Designing an antibody against YukD

The target is YukD from Acetatifactor: MAANKAIITLNLVSMGISHDLEVPLDISANELCAALFQRYMPDRDSDVQQYYLKSERPIALLRGERTLREYGLRDGSVINITR

The starting antibody Fv, with heavy (HC) and light (LC) chains each numbered sequentially, is: VH: QVQLVQSGAEVKKPGSSVKVSCKASGGSFTLAVIGWVRQAPGQGLEWVGSVSFYYGKANYARKFQGRVTITADKSSNIAYMELTSLRFEDTAVYYCARSYQLIRRTPERQIDLGLNVWGQGTTVTVSS VL: QSALTQPPSASGSPGQSVTISCTGTYNDVGLYSLVSWYQQHAGKVPKLMIFEDNLRYSGVPDRFSGSKSGNTASLTVSGLQAEDEADYYCSSVPGDKYILVFGGGTKLTVL

Computed backbone of the complex, before any changes:
Amino acid sequence: MAANKAIITLNLVSMGISHDLEVPLDISANELCAALFQRYMPDRDSDVQQYYLKSERPIALLRGERTLREYGLRDGSVINITR
Amino acid sequence: QVQLVQSGAEVKKPGSSVKVSCKASGGSFTLAVIGWVRQAPGQGLEWVGSVSFYYGKANYARKFQGRVTITADKSSNIAYMELTSLRFEDTAVYYCARSYQLIRRTPERQIDLGLNVWGQGTTVTVSS
Amino acid sequence: QSALTQPPSASGSPGQSVTISCTGTYNDVGLYSLVSWYQQHAGKVPKLMIFEDNLRYSGVPDRFSGSKSGNTASLTVSGLQAEDEADYYCSSVPGDKYILVFGGGTKLTVL
């Protein structure tokens, strides 16, 4: 049975945050991005276009309607919020 | 830009029920948890319960078990709280508020329900 | 009754620092819980100030800080200003029950 969630490391470089998070895998990259920005960077009107989500293990630019599972994210993946 | 707009004030008799709505707009609510907090006149904040939009699962404070039902309609982004068998002590302002549930894993699970967006409140008055 | 204990009041003069405590059990405030702090001015809705024990929410001045030691979380307001006069509530999620608890609240008066 495929896993429904994964433990990933979130790095929010501009704020110096590095957290291990439990995330569901059947959400889209856009949905994850919205949740993270609304929590950590909610007044993003001026900056939202300057940041993106980049994964490691595997290396990918996370965007659009593809799910985190479709990107291949899994336990031990890293997600960076960077410029 | 994210807003929670609640239904209007209610005056109810003891023993009746009230259902308060909370419409979410201005953002993605896929991973949102909507919590319900009440505040009686001159009193502090009291947790009623919550519902997860993602899982559809509700959790209730022990004090309200058996009298409260909290639901979410994902298609319309509306959460509801229904409180039954109303008492005079249920007179309060009822707020809905949003969190994105965060589960940190270091090495134990740590849960945060920081409520970062609040509705305007719905006054419920229970009187004869 | 609140599971988290706060002093009912606190006060300070402009420019001073005030610390408001929030004490619970090991499971309420300790290793398994993350504490949030809320500010509520009279007649207004609550506003999130601190989350995840010590992270300031967006738009919150850096004179507000959160900390946690043992079973006690603390909100410190430095450089106290008149507009800081409000009620302050802590909250946590004890264990992994997804049920939030609030402290009883602290009325902060600026003298």

All structures and outcomes here are computed predictions about the binding interface, not measurements.

Problem: HC Y100 lies against target A35 and Q38 and hydrogen-bonds to Q38 and R39, while HC R104 rests on target H19 and L21. What do HC Y100R and R104P do together?

Solution: The mutant ranks far lower and is dropped. The model cannot place it reliably, so any reason is tentative: arginine may repel target R39, and proline may distort CDR-H3.

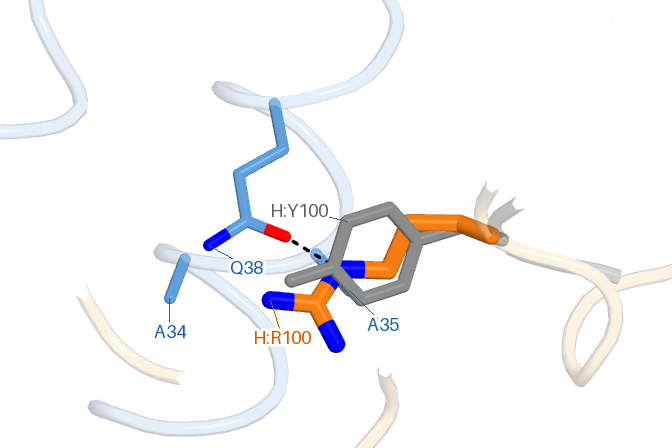
HC Y100R near target A34, A35 and Q38, with the old side chain gray, the new one orange and target residues blue. In every panel, a dashed line is a polar contact in that particular model; the text follows the consensus of the predictions, so the two can differ.

Problem: HC Y54 covers target P24 and I27 and hydrogen-bonds to D26. LC S58 touches target P42 and hydrogen-bonds to D43. How does HC Y54F with LC S58K fare?

Solution: Predicted binding is about the same, so the starting design stays. Phenylalanine keeps the packing without the hydrogen bond, while lysine forms a salt bridge with target D43. The changes may offset each other, or both may be minor.

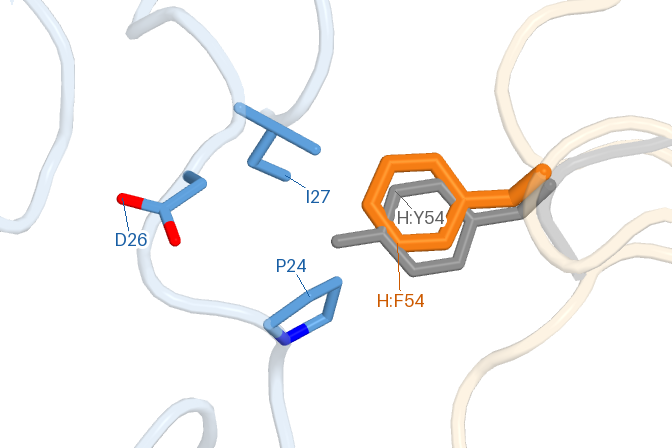
HC Y54F beside target P24, D26 and I27.

Problem: HC R98 hydrogen-bonds to target Q38, and HC L102 leans on target R39. What follows from HC R98N and L102R?

Solution: The pair is expected to hurt. Asparagine makes no lasting contact, the new arginine only grazes target L21, and HC I103 loses its backbone hydrogen bond to target E22. A positive charge probably suits the leucine's largely nonpolar surroundings poorly.

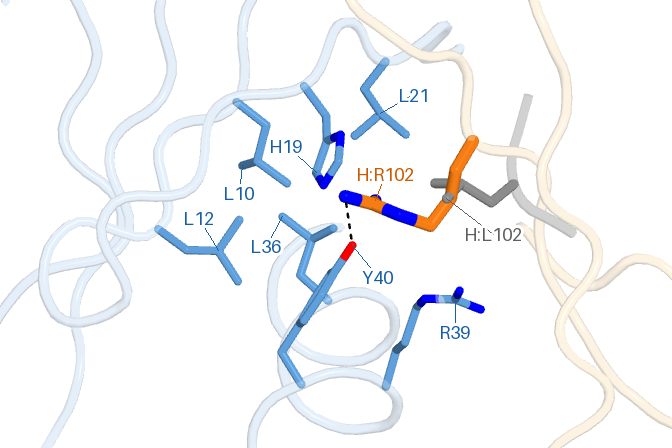
HC L102R among target L21, L36, R39 and Y40.

Problem: HC R109 forms a salt bridge with target E22, and LC Y57 sits on target P42. What about HC R109Y with LC Y57W?

Solution: The ranking hardly moves. Tyrosine only brushes target E22, while tryptophan reaches both R39 and P42. This salt bridge seems dispensable, perhaps because HC R105 also pairs with target E22.

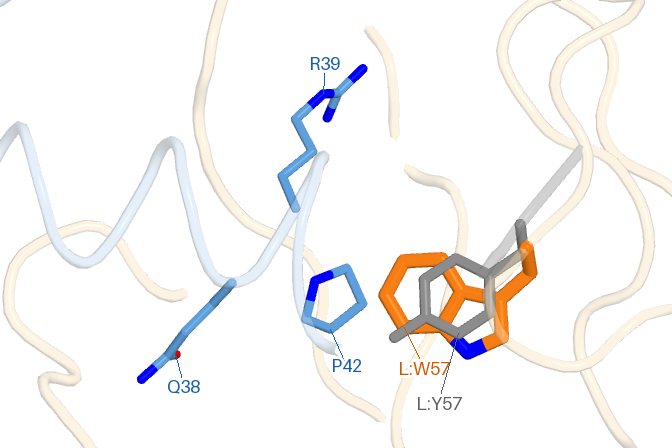
LC Y57W near target Q38, R39 and P42.

Problem: HC Y100 meets target A35, Q38 and R39. LC E52 pairs with the charge of target R39 and hydrogen-bonds to H19 and Y40. How do HC Y100W and LC E52L compare?

Solution: They are predicted to weaken binding sharply, and no dependable bound structure emerges. Leucine cannot make glutamate's polar bonds, and tryptophan may crowd the target helix, but either replacement could be responsible.

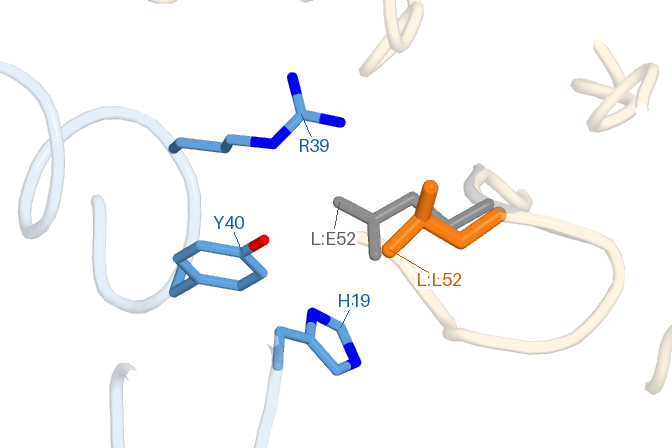
LC E52L overlaid on the earlier design's pose, with target H19, R39 and Y40.

Problem: HC Y54 contacts target P24, D26 and I27, while HC I103 touches target E22 and bonds with it backbone to backbone. What happens with HC Y54P and I103L?

Solution: This mutant is less likely to bind, by the model. Leucine keeps the backbone bond, but proline reaches only target P24. The antibody shifts, bringing HC Y55 onto the target and pulling HC T30 off target E31. Losing the aromatic ring plausibly unsettles this edge.

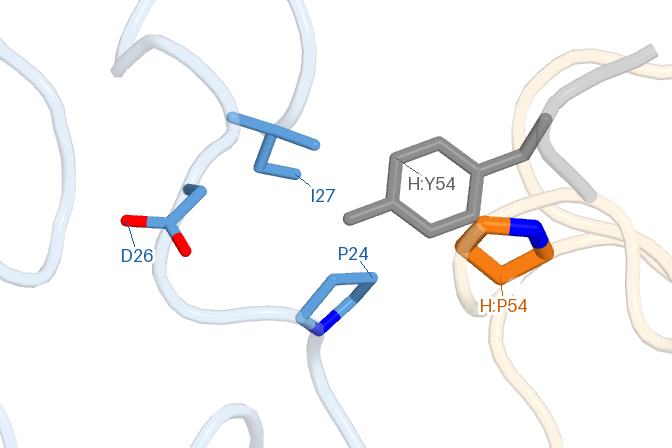
HC Y54P beside target P24, D26 and I27.

Problem: HC I103 contacts target E22. HC R105 touches target I7, forms a salt bridge with E22 and bonds to the backbone of D20. What do HC I103Y and R105H bring?

Solution: Predicted binding is essentially unchanged. Histidine gives up the salt bridge and lies against target I7 and D20. Both backbone hydrogen bonds survive, suggesting that pairing with the target strand matters more than these side chains.

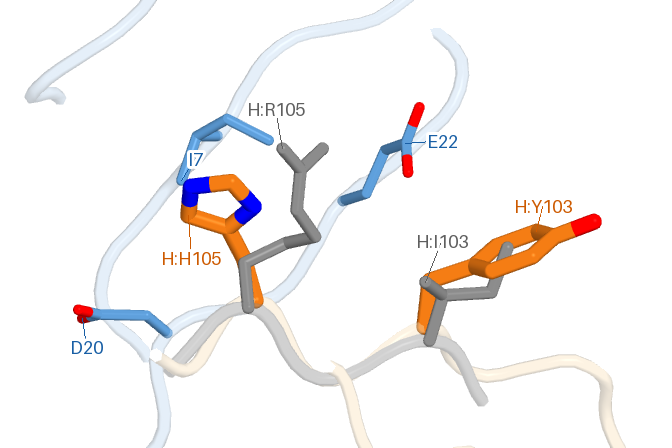
HC R105H and I103Y along target I7, D20 and E22.

Problem: Framework residue LC F51 rests against target R39 and Y40, and LC Y57 against target P42. Where do LC F51E and Y57W rank?

Solution: They rank lower. Glutamate gains a salt bridge to target R39, but it and LC E52 no longer pack against target Y40. Tryptophan again touches R39 and P42. Since it is tolerated in another pairing, the lost phenylalanine is the likelier cause.

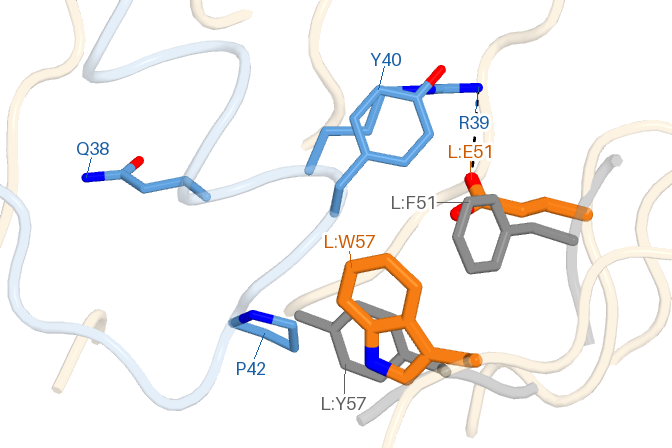
LC Y57W and F51E around target Q38, R39, Y40 and P42.

Problem: Target E22 meets both HC I103 and the charged tip of HC R109. What is the effect of HC I103Y with R109D?

Solution: The mutant ranks about level with the best design so far. Tyrosine retains the backbone bond, and aspartate has no stable partner on the target. Again, the HC R109 salt bridge looks optional.

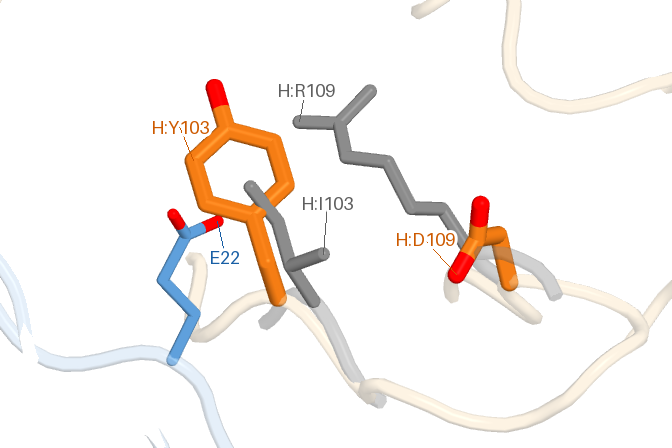
HC I103Y and R109D with target E22.

Problem: HC D112 forms a salt bridge with target R39, and LC S58 hydrogen-bonds to target D43 beside P42. How do HC D112T and LC S58I fare?

Solution: The replacements are predicted to diminish binding. Threonine scarcely reaches target R39, and isoleucine touches P42 and D43 without a hydrogen bond. The lost polar bonds apparently outweigh a new salt bridge from HC R98 to target D45.

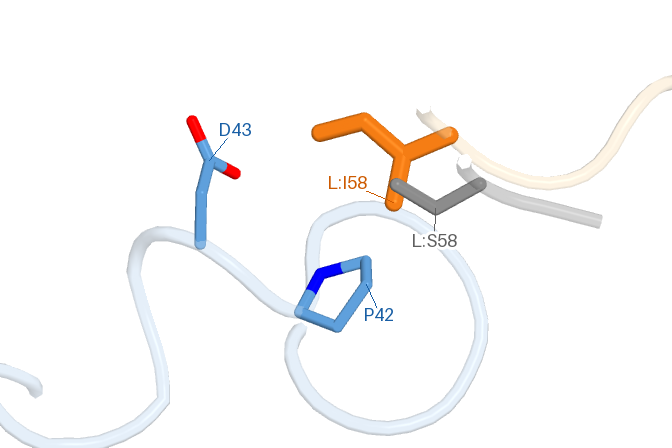
LC S58I beside target P42 and D43.

Problem: HC R105 engages target I7, D20 and E22, while LC Y57 covers target P42. What comes of HC R105H with LC Y57P?

Solution: Little changes in the ranking, and the starting design still stands. Histidine keeps the backbone bond to target D20, and HC T106 adds a hydrogen bond there. Proline loses touch with the target, hinting that the LC Y57 ring is not essential.

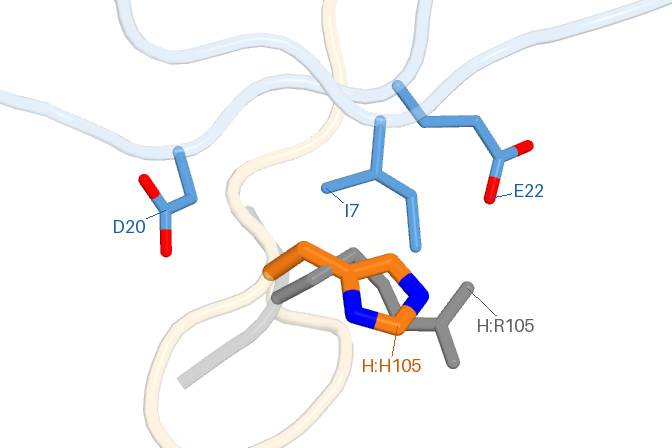
HC R105H near target I7, D20 and E22.

Problem: HC F53 has no regular contact with the target, and LC Y57 lies on target P42. What do HC F53Y and LC Y57Q do?

Solution: They are predicted to strengthen binding, and both enter the best design so far. The new tyrosine stays off the target, and glutamine only skims target R39 and P42. LC S58 gains packing against target D43, while LC F51 loses it against target R39. These contacts do not readily explain the gain.

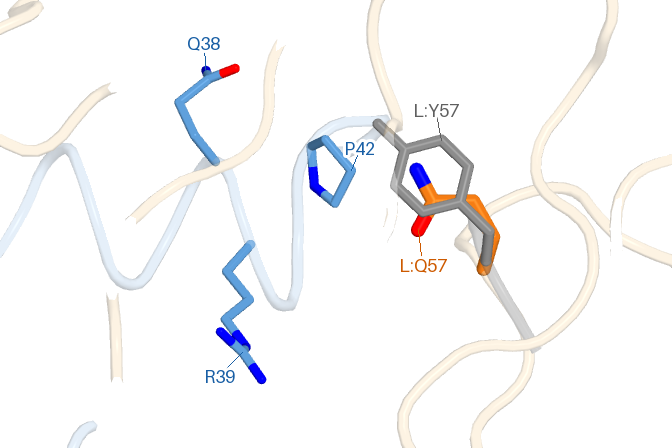
LC Y57Q near target Q38, R39 and P42.

Problem: HC S28 grazes target E31 and A34. HC L102 now nestles against target A35, L36 and R39, its backbone bonding to R39. What about HC S28Y with L102I?

Solution: The mutant ranks lower. Tyrosine settles on target N30 and A34, but isoleucine retains only the packing against R39. Branching closer to the backbone may fit this helix less well than leucine's shape.

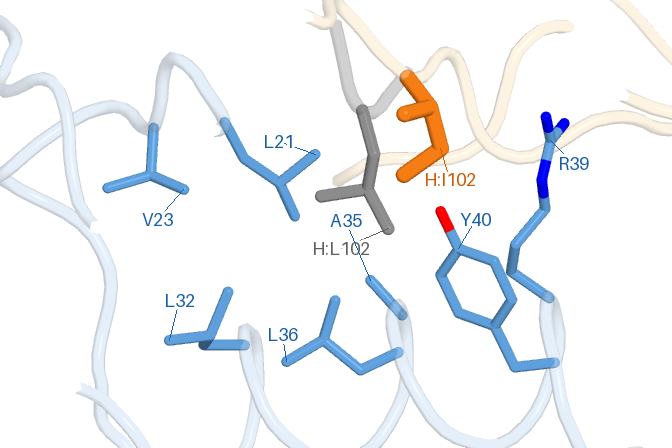
HC L102I among target L21, A35, L36, R39 and Y40.

Problem: HC S28 lightly touches target E31 and A34, and HC N116 hydrogen-bonds to the backbone of target Q38. How do HC S28N and N116F compare?

Solution: Weaker binding is predicted. HC N28 sits more firmly on target E31 and A34, but phenylalanine finds no lasting contact. Hydrogen bonds from HC Y54 to target D26 and LC E52 to target H19 also vanish, so the bulky ring may disturb neighboring loops.

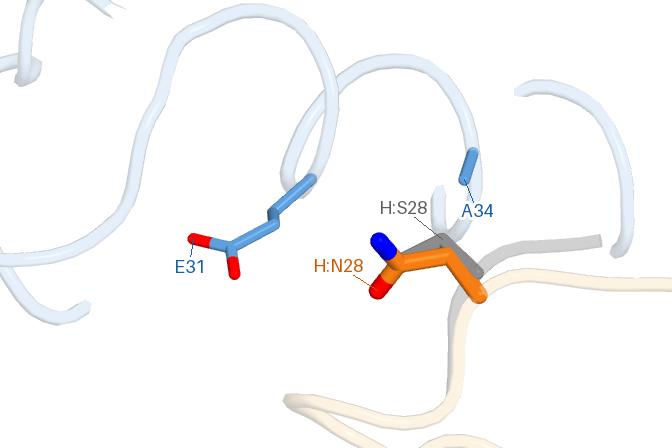
HC S28N beside target E31 and A34.

Problem: HC S28 borders target E31 and A34, while HC Y100 contacts target A35, Q38 and R39. What follows from HC S28D and Y100K?

Solution: The pair is expected to hurt badly, and its placement is too uncertain to read contacts from. Like charges might be at fault, with aspartate near target E31 and lysine near target R39.

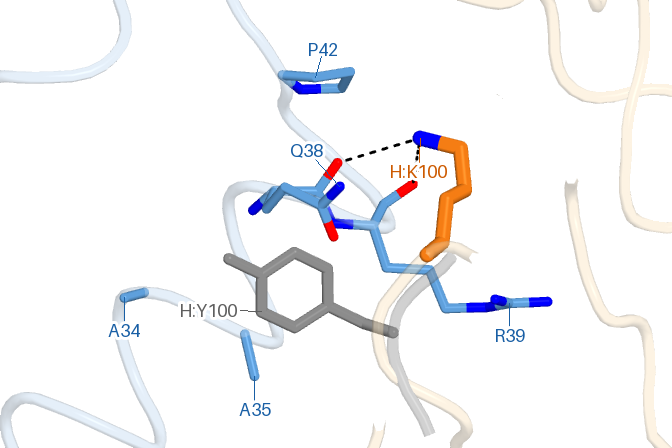
HC Y100K near target A35, Q38 and R39.

Problem: Neither HC F29 nor HC I111 consistently touches the target. What happens with HC F29N and I111P?

Solution: This mutant ranks higher and becomes the best design so far. Neither new residue makes a steady target contact, and HC R98 loses its hydrogen bond to target Q38. The contacts leave the gain unexplained, though an effect on loop shape is possible.

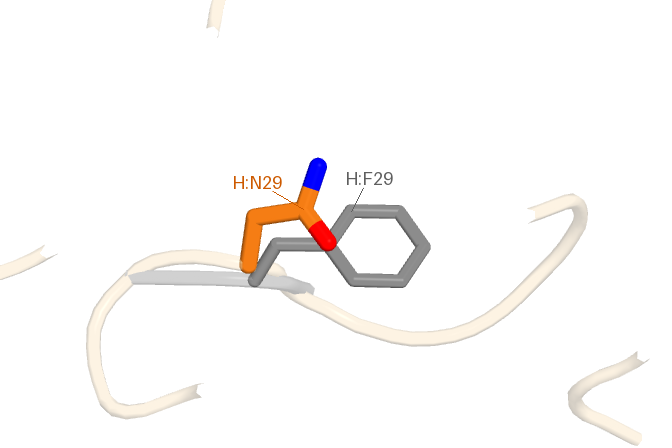
HC F29N, with no target residue close enough to draw.

Problem: HC I103 bonds to the backbone of target E22, and HC R104 stretches over target H19 and L21. Where do HC I103L and R104T rank?

Solution: They rank lower. Leucine keeps its backbone bond and adds packing against target E22, but threonine hardly reaches D20 and L21. HC R105 also loses its backbone bond to target D20, so the long HC R104 side chain probably steadies the strand pairing.

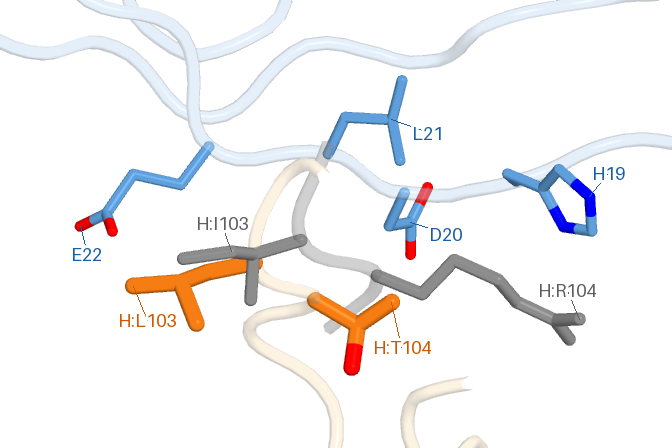
HC I103L and R104T along target H19, D20, L21 and E22.

Problem: HC Y100 rests on target A35 and Q38, while LC S58 touches target P42 and hydrogen-bonds to D43. What do HC Y100N and LC S58G bring?

Solution: Predicted binding stays about level, and neither is kept. Asparagine hydrogen-bonds to target R39 and the A35 backbone, while glycine only brushes D43. HC D112 loses its salt bridge, but new hydrogen bonds to target Q38 and R39 may compensate.

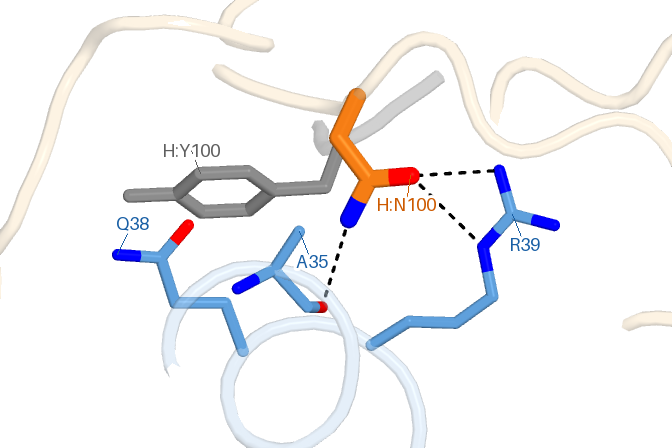
HC Y100N beside target A35, Q38 and R39.

The best design overall carries HC F29N, F53Y and I111P with LC Y57Q. It ranks higher than the start, and its predicted interface is moderately confident. Its sequence is: VH: QVQLVQSGAEVKKPGSSVKVSCKASGGSNTLAVIGWVRQAPGQGLEWVGSVSYYYGKANYARKFQGRVTITADKSSNIAYMELTSLRFEDTAVYYCARSYQLIRRTPERQPDLGLNVWGQGTTVTVSS VL: QSALTQPPSASGSPGQSVTISCTGTYNDVGLYSLVSWYQQHAGKVPKLMIFEDNLRQSGVPDRFSGSKSGNTASLTVSGLQAEDEADYYCSSVPGDKYILVFGGGTKLTVL

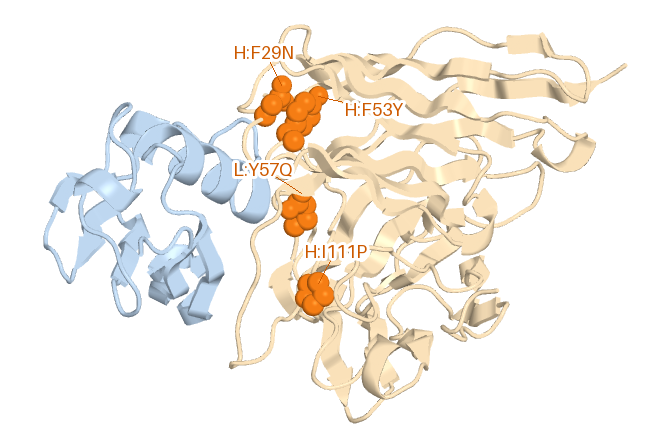
The final complex, with the target pale blue, the binder pale orange and side chains that differ from the start as orange spheres.

The predictions favor a binder that grips both the target's H19 to E22 strand and its helix around A35 to Y40. Because replacements come in pairs, individual roles are inferred. Along the strand, HC 103 and 105 supply backbone hydrogen bonds and tolerate other side chains, while HC 104 seems to need arginine's reach. At the helix, the model prefers leucine at HC 102, an aromatic ring at LC 51, a small hydrogen-bonding residue at HC 116, and acidic residues at LC 52 and HC 112 facing target R39, though the latter's salt bridge appears replaceable. HC 100 accepts tyrosine or asparagine, and HC 54 suits an aromatic ring over target P24 and I27.

The predictions disfavor mutants with a positive charge or tryptophan at HC 100, proline at HC 54 or 104, or leucine at LC 52. Extra contact at HC 28 brings no net gain in the pairs tried. What they favor is keeping the central contact residues while adjusting peripheral LC 57 and loop positions that make no steady target contact.